Fitting a nanobody to a mixed polar and nonpolar surface

This site posed two chemical problems at once. One part offered tryptophan, isoleucine, valine and leucine side chains to be covered. Beside it lay a loop of asparagine, glutamate and exposed backbone, whose polar groups needed new partners wherever a binder displaced water. The target was a mannose-6-phosphate isomerase type II C-terminal domain-containing protein from metagenomes, and the binder was a nanobody. All structures and binding outcomes here were predicted by computer, and none was measured.

Target sequence: MKIVNKPWGYEKWLHEGKYVLKEIFIKKGFKTSLQYHKKKTETNYIIRGKAKLQWSIVGYEIKKKGDYFHVNPNEAHRVEALTDLLMIEASTPEVDDIVRLEDDYDRGNGRIDSEHEEDNK

Starting nanobody: QVQLQESGGGLVQAGGSLRLSCAASGSTSSIYAMGWYRQAPGKLRELVAAIYNNGTTRYADSVKGRFTISRDNAKNTVYLQMNSLKAEDTAVYYCNAILLIDGKMYPYWGQGTQVTVSS

Predicted complex (target, then binder):
């Protein structure tokens, strides 16, 4: 089981093969980058907590325990934790194809190697 | 910069249909997505439908199966066909365009058009 630390929380990689399954934790008050994937598709299921889900730089939906959302390629999205947020993400295996459009943490595109080992910005 | 001109709002009976249009002008070559948001009194502005530059679409759950977004690229115009209208669809509908320029997104909004569904 691989654990990847993120500026906003962590990912536990429960499976990586023909599909990827992750447990994702986002700390209250933190949010992912606004991002899209070139090929990856994903479905996220909310285990606990409350999320503010954006599909662009404007507007949002509220997601809570038992809710889910599906992301197609090219769809910009951002998840903000309104409480401590735990979710499960199932996806296709294209895990390094992220394009970040807005990022509170000034990260570049694709895989961030320091997040997989140590943060060295 | 883009300018957005909405049209097609109005008063309609429940169960009826309306078609909204939004024409984009100006620097339209960088448009990443266009769509419609709505805001009812005392509520937050919410996504209704979006169409992306690759042609894919997204809909709010509350409108799936009733609303259809489409685009005419030659006219830089998007349409929202609204069928089976309900009282809860009453809101100001705003056209939105998102431009993607040098890795940054820039939002543009229309003035809004009122849709009122009477029972």

Residues are numbered sequentially along each chain, without antibody-specific numbering. The nanobody's CDR1 and CDR2 loops met the target around Asn74 and Glu75, while CDR3 and the framework covered much of the stretch from Trp55 to Tyr60. Each candidate carried one mutation in the nanobody and was compared with the incumbent, the best design up to that point.

The first candidate changed tyrosine 32 to glutamate in CDR1. The tyrosine had hydrogen-bonded to the backbone of target Asn74 and Ala76 and rested against Ala76. Predicted affinity decreased sharply, and no reliable bound arrangement emerged. Glutamate is shorter and cannot normally donate a hydrogen bond, and its charge may have been repelled by target Glu75.

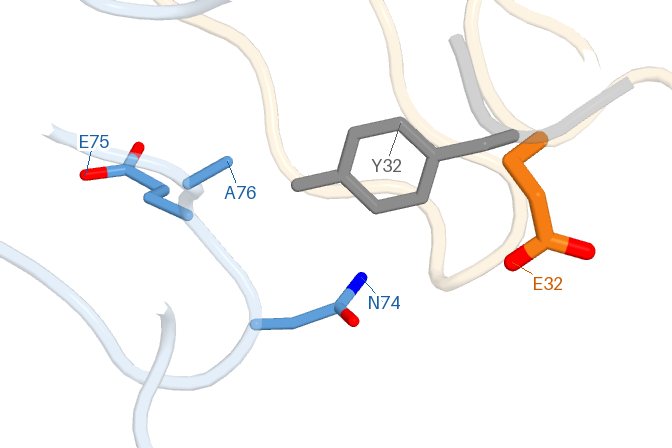
Tyrosine 32 to glutamate, overlaid on the earlier pose near target Asn74, Glu75 and Ala76, with the old side chain gray, the new one orange and target residues blue. Each close-up shows one of several predicted models, with close polar atoms joined by dashes; the text counts only contacts that most of the models share.

Tyrosine 32 to leucine put a purely nonpolar group where those backbone bonds had been. This was predicted to destabilize the complex severely, and the binding mode became uncertain. Because leucine is uncharged, repulsion alone could not account for the sensitivity of this position.

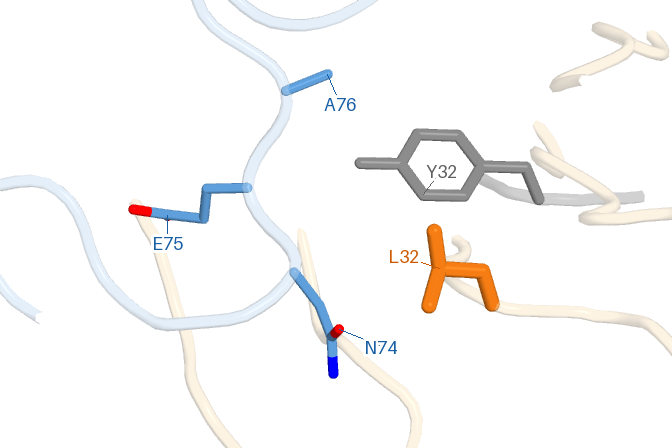
Tyrosine 32 to leucine, with target Asn74, Glu75 and Ala76.

Tyrosine 32 to lysine offered the same target backbone a flexible, positively charged donor. The result was a large decrease in predicted affinity, with no dependable pose. Taken together, the three replacements suggested that the loop needed a hydroxyl held in place by a rigid ring.

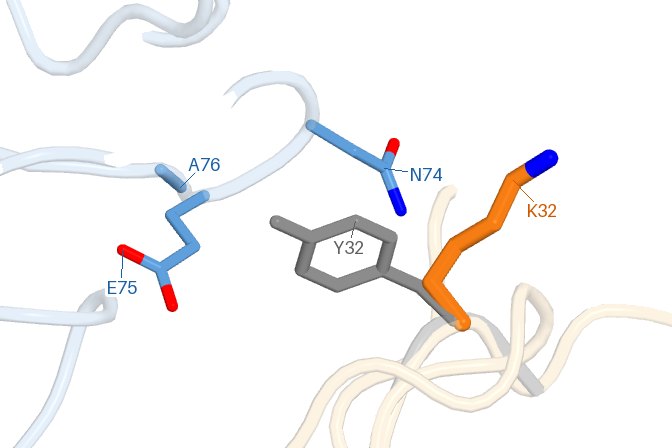
Tyrosine 32 to lysine, overlaid on the earlier pose beside target Asn74, Glu75 and Ala76.

In CDR3, tyrosine 106 to valine shrank a residue that had only grazed target Ile57. Predicted affinity decreased. Valine kept that faint contact, but binder Ile98 no longer lay against target Ser56. The tyrosine may therefore have helped shape its own loop.

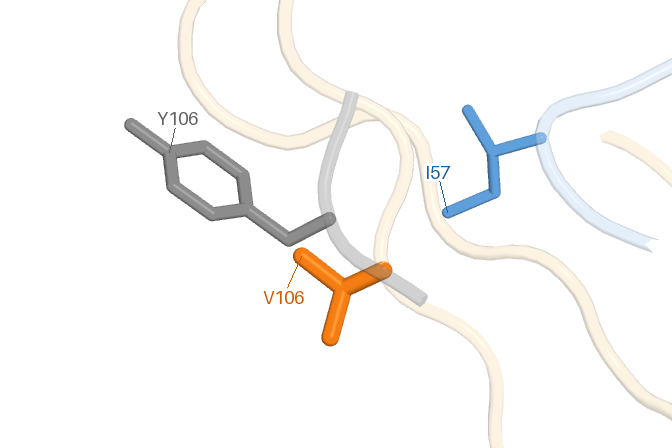
Tyrosine 106 to valine, next to target Ile57.

Asparagine 53 to aspartate altered a CDR2 residue that hydrogen-bonded to target Asn74. The mutation was predicted to destabilize the complex. The bond survived, so the contacts gave no explanation, although a new negative charge near a loop bearing Glu75 could have been costly.

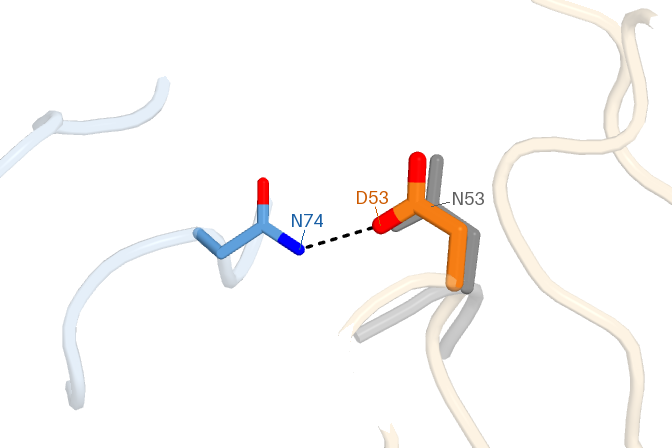
Asparagine 53 to aspartate, with target Asn74.

Tyrosine 52 to phenylalanine removed the hydroxyl from a CDR2 ring that lay against target Glu75. Predicted affinity fell. The ring still contacted Glu75, leaving the cause unclear, though a wholly nonpolar ring may have been a poorer neighbor for the carboxylate.

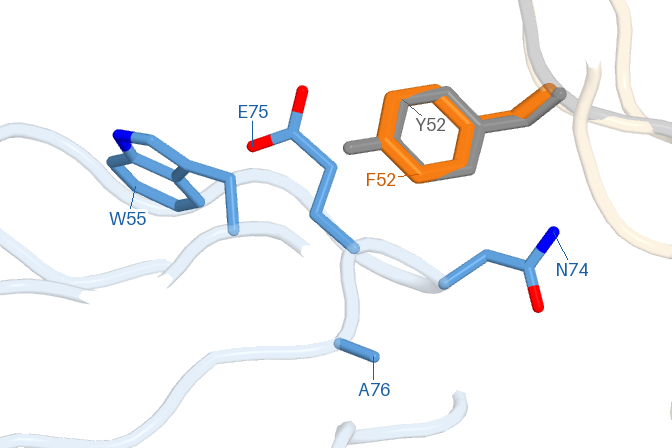
Tyrosine 52 to phenylalanine, among target Trp55, Asn74, Glu75 and Ala76.

Next came arginine 58 to lysine, also in CDR2. The arginine had leaned on target Trp55, hydrogen-bonded to the backbone of His70 and formed a salt bridge with Glu75. The exchange was predicted to destabilize the complex. Lysine kept all these interactions, and binder Thr56 gained a hydrogen bond to target Glu75. However, binder Asp61 approached the like-charged target Glu61, and binder Ile98 lost contact with target Ser56. Arginine's broad, flat guanidinium group perhaps positioned the nanobody better.

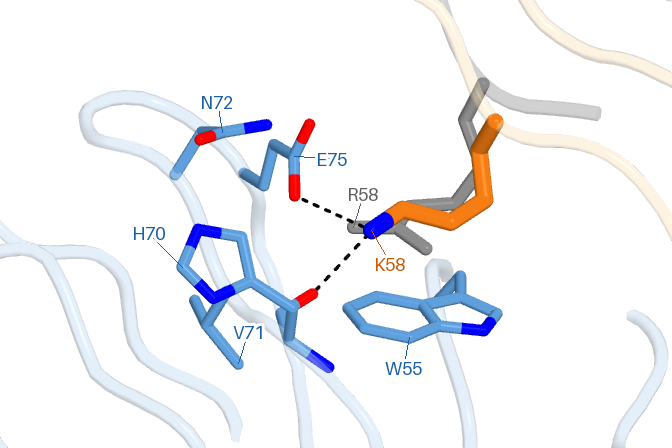
Arginine 58 to lysine, with target Trp55, His70, Val71, Asn72 and Glu75.

Arginine 58 to proline replaced the long side chain reaching target Trp55, His70 and Glu75 with a small ring. Predicted affinity dropped steeply, and the nanobody could not be placed with confidence. Proline lacks both reach and charge, and it may also have distorted the binder's backbone.

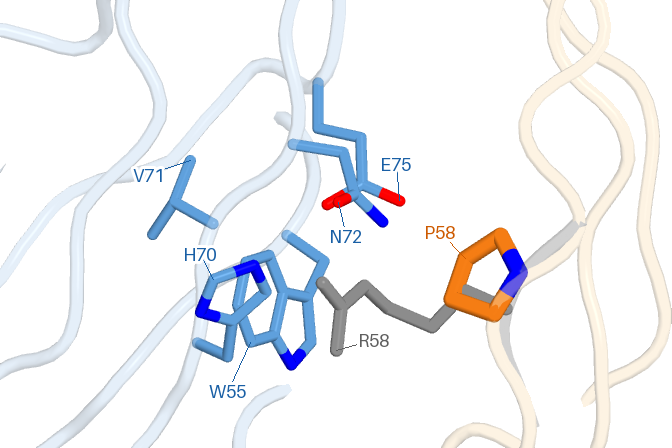
Arginine 58 to proline, overlaid on the earlier pose near target Trp55, His70, Val71, Asn72 and Glu75.

Tyrosine 52 to lysine exchanged the ring lying on target Glu75 for an opposite charge. It was predicted to destabilize the complex greatly, and no trustworthy pose resulted. A nearby acid thus did not guarantee a useful salt bridge. Binder Arg58 already paired with Glu75, and another cation may have crowded it.

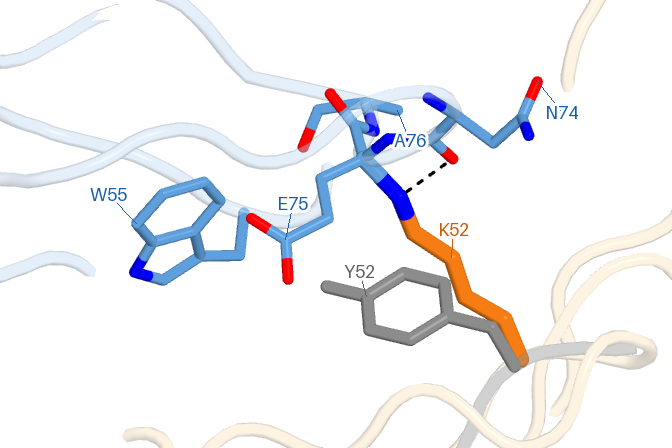
Tyrosine 52 to lysine, among target Trp55, Asn74, Glu75 and Ala76.

Tyrosine 52 to valine put a small branched group in place of that ring on target Glu75. Predicted affinity was essentially unchanged, and the incumbent stayed. Valine only brushed target Asn74, while binder Thr56 came to rest on target Asn72. Binder Leu44, Asn53 and Ile98 lost their contacts with target Tyr60, Asn74 and Ser56, respectively. A ring was apparently dispensable here, but the contacts did not explain why valine fared better than phenylalanine.

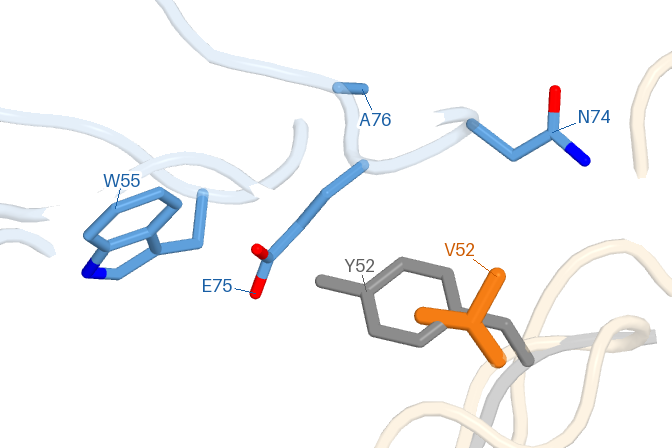
Tyrosine 52 to valine, among target Trp55, Asn74, Glu75 and Ala76.

Glycine 103 to lysine added a side chain at a CDR3 position that had scarcely reached target Leu101. Predicted affinity increased, and this candidate became the incumbent. The lysine hydrogen-bonded to target Asn109, which suggested that its length let it find a polar partner beyond the original interface.

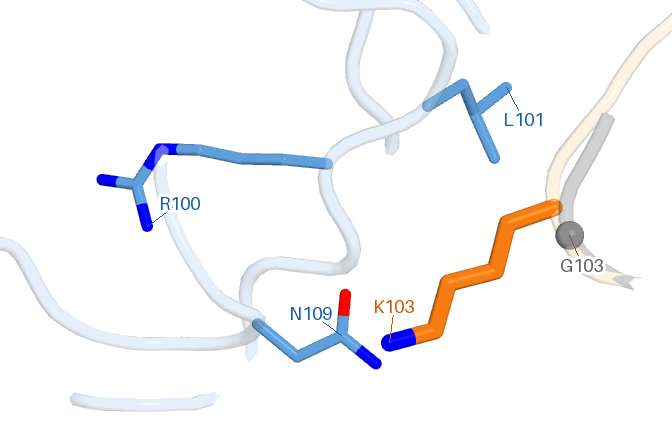
Glycine 103 to lysine, with target Arg100, Leu101 and Asn109.

With Lys103 carried forward, arginine 58 to glutamate reversed the charge of the residue engaging target Trp55, His70 and Glu75. A large decrease in predicted affinity followed, with no well-defined complex. An acid facing Glu75 probably turned attraction into repulsion.

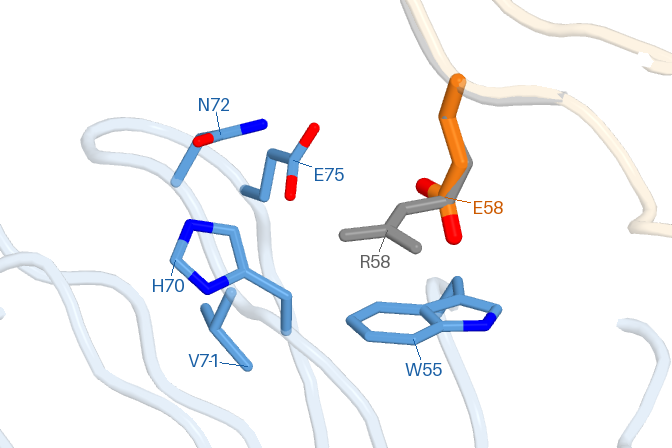
Arginine 58 to glutamate, overlaid on the earlier pose near target Trp55, His70, Val71, Asn72 and Glu75.

Tyrosine 32 to leucine was then tried in the Lys103 background, again removing the partner of the target backbone at Asn74 and Ala76. It was predicted to destabilize the complex severely, and the pose was unreliable as before. The gain in CDR3 apparently could not compensate for this loss in CDR1.

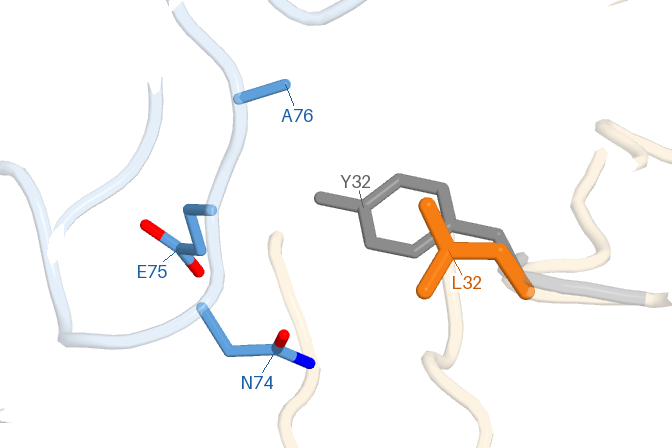
Tyrosine 32 to leucine, overlaid on the earlier pose beside target Asn74, Glu75 and Ala76.

Arginine 58 to isoleucine presented a hydrocarbon side chain to target Trp55, His70 and Glu75. Predicted affinity decreased greatly, without a credible bound structure. Of the replacements at this position, only lysine had preserved a confident pose, suggesting that a long, positively charged side chain was needed.

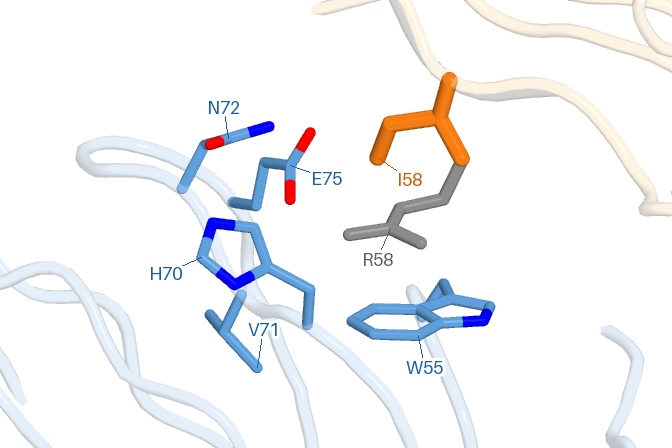
Arginine 58 to isoleucine, overlaid on the earlier pose near target Trp55, His70, Val71, Asn72 and Glu75.

Alanine 33 to arginine lengthened a CDR1 residue that had made no consistent contact with the target. The mutation was predicted to stabilize the complex and joined Lys103 in the new incumbent. Arginine hydrogen-bonded to target Ser56. Meanwhile, binder Lys103 gave up target Asn109 and formed a backbone-to-backbone hydrogen bond with target Glu102, against which binder Lys104 now rested. The benefit may have come from the new serine bond, the adjustment of CDR3, or both.

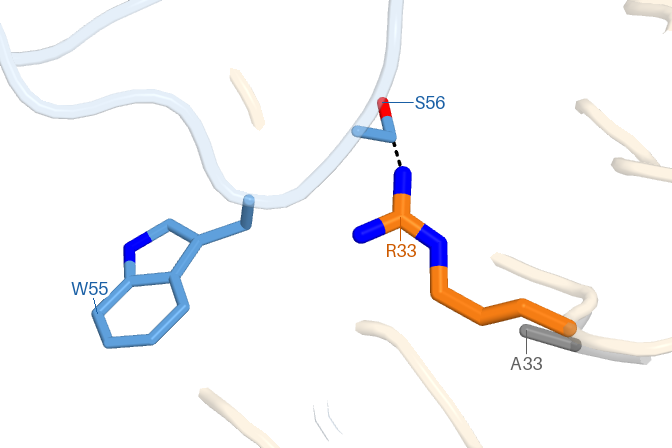
Alanine 33 to arginine, with target Trp55 and Ser56.

Threonine 56 to glycine removed a CDR2 side chain that had no lasting target contact in the incumbent. Predicted affinity increased, and the mutation was kept. Glycine made no steady contact either, so the interface offered no direct explanation. Its backbone freedom may have let the loop settle more comfortably.

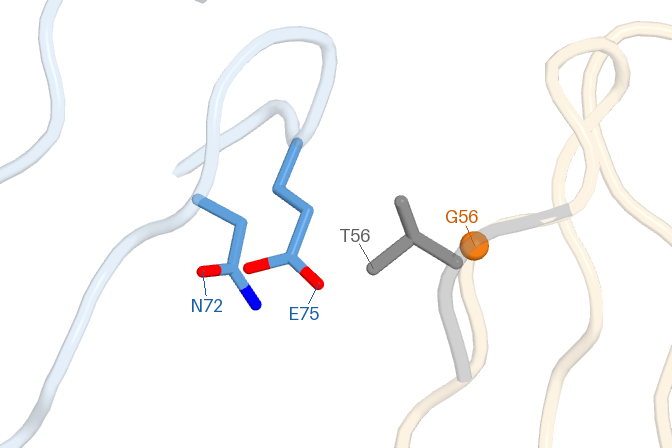
Threonine 56 to glycine, near target Asn72 and Glu75.

The best design overall combined alanine 33 to arginine, threonine 56 to glycine and glycine 103 to lysine. Its predicted affinity was far higher than that of the starting nanobody, and its interface was modelled with confidence.

Final nanobody: QVQLQESGGGLVQAGGSLRLSCAASGSTSSIYRMGWYRQAPGKLRELVAAIYNNGGTRYADSVKGRFTISRDNAKNTVYLQMNSLKAEDTAVYYCNAILLIDKKMYPYWGQGTQVTVSS

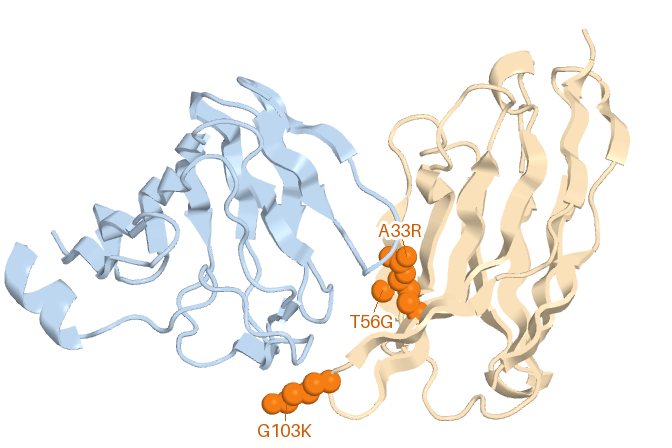
The whole final complex, with the target pale blue, the binder pale orange and the side chains that differ from the start shown as orange spheres.

For this target, the predictions favored two anchors on the binder: Tyr32, bonding to the target backbone at Asn74 and Ala76, and Arg58, spanning target Trp55, His70 and Glu75. Around them they favored neutral Asn53 facing target Asn74, and tyrosine or valine at binder position 52. Binder Tyr37, Leu100, Met105, Pro107 and Trp109 covered the nonpolar target residues Ile57, Val58 and Leu101, although these binder positions were never varied.

The predicted gains all came at binder positions that had made little or no contact. Long basic side chains suited positions 33 and 103, near target Ser56 and Leu101, and glycine suited position 56. The predictions argued against replacing either anchor, adding acids near the target's Glu75 loop, placing lysine or phenylalanine at binder position 52, or trimming binder Tyr106 to valine.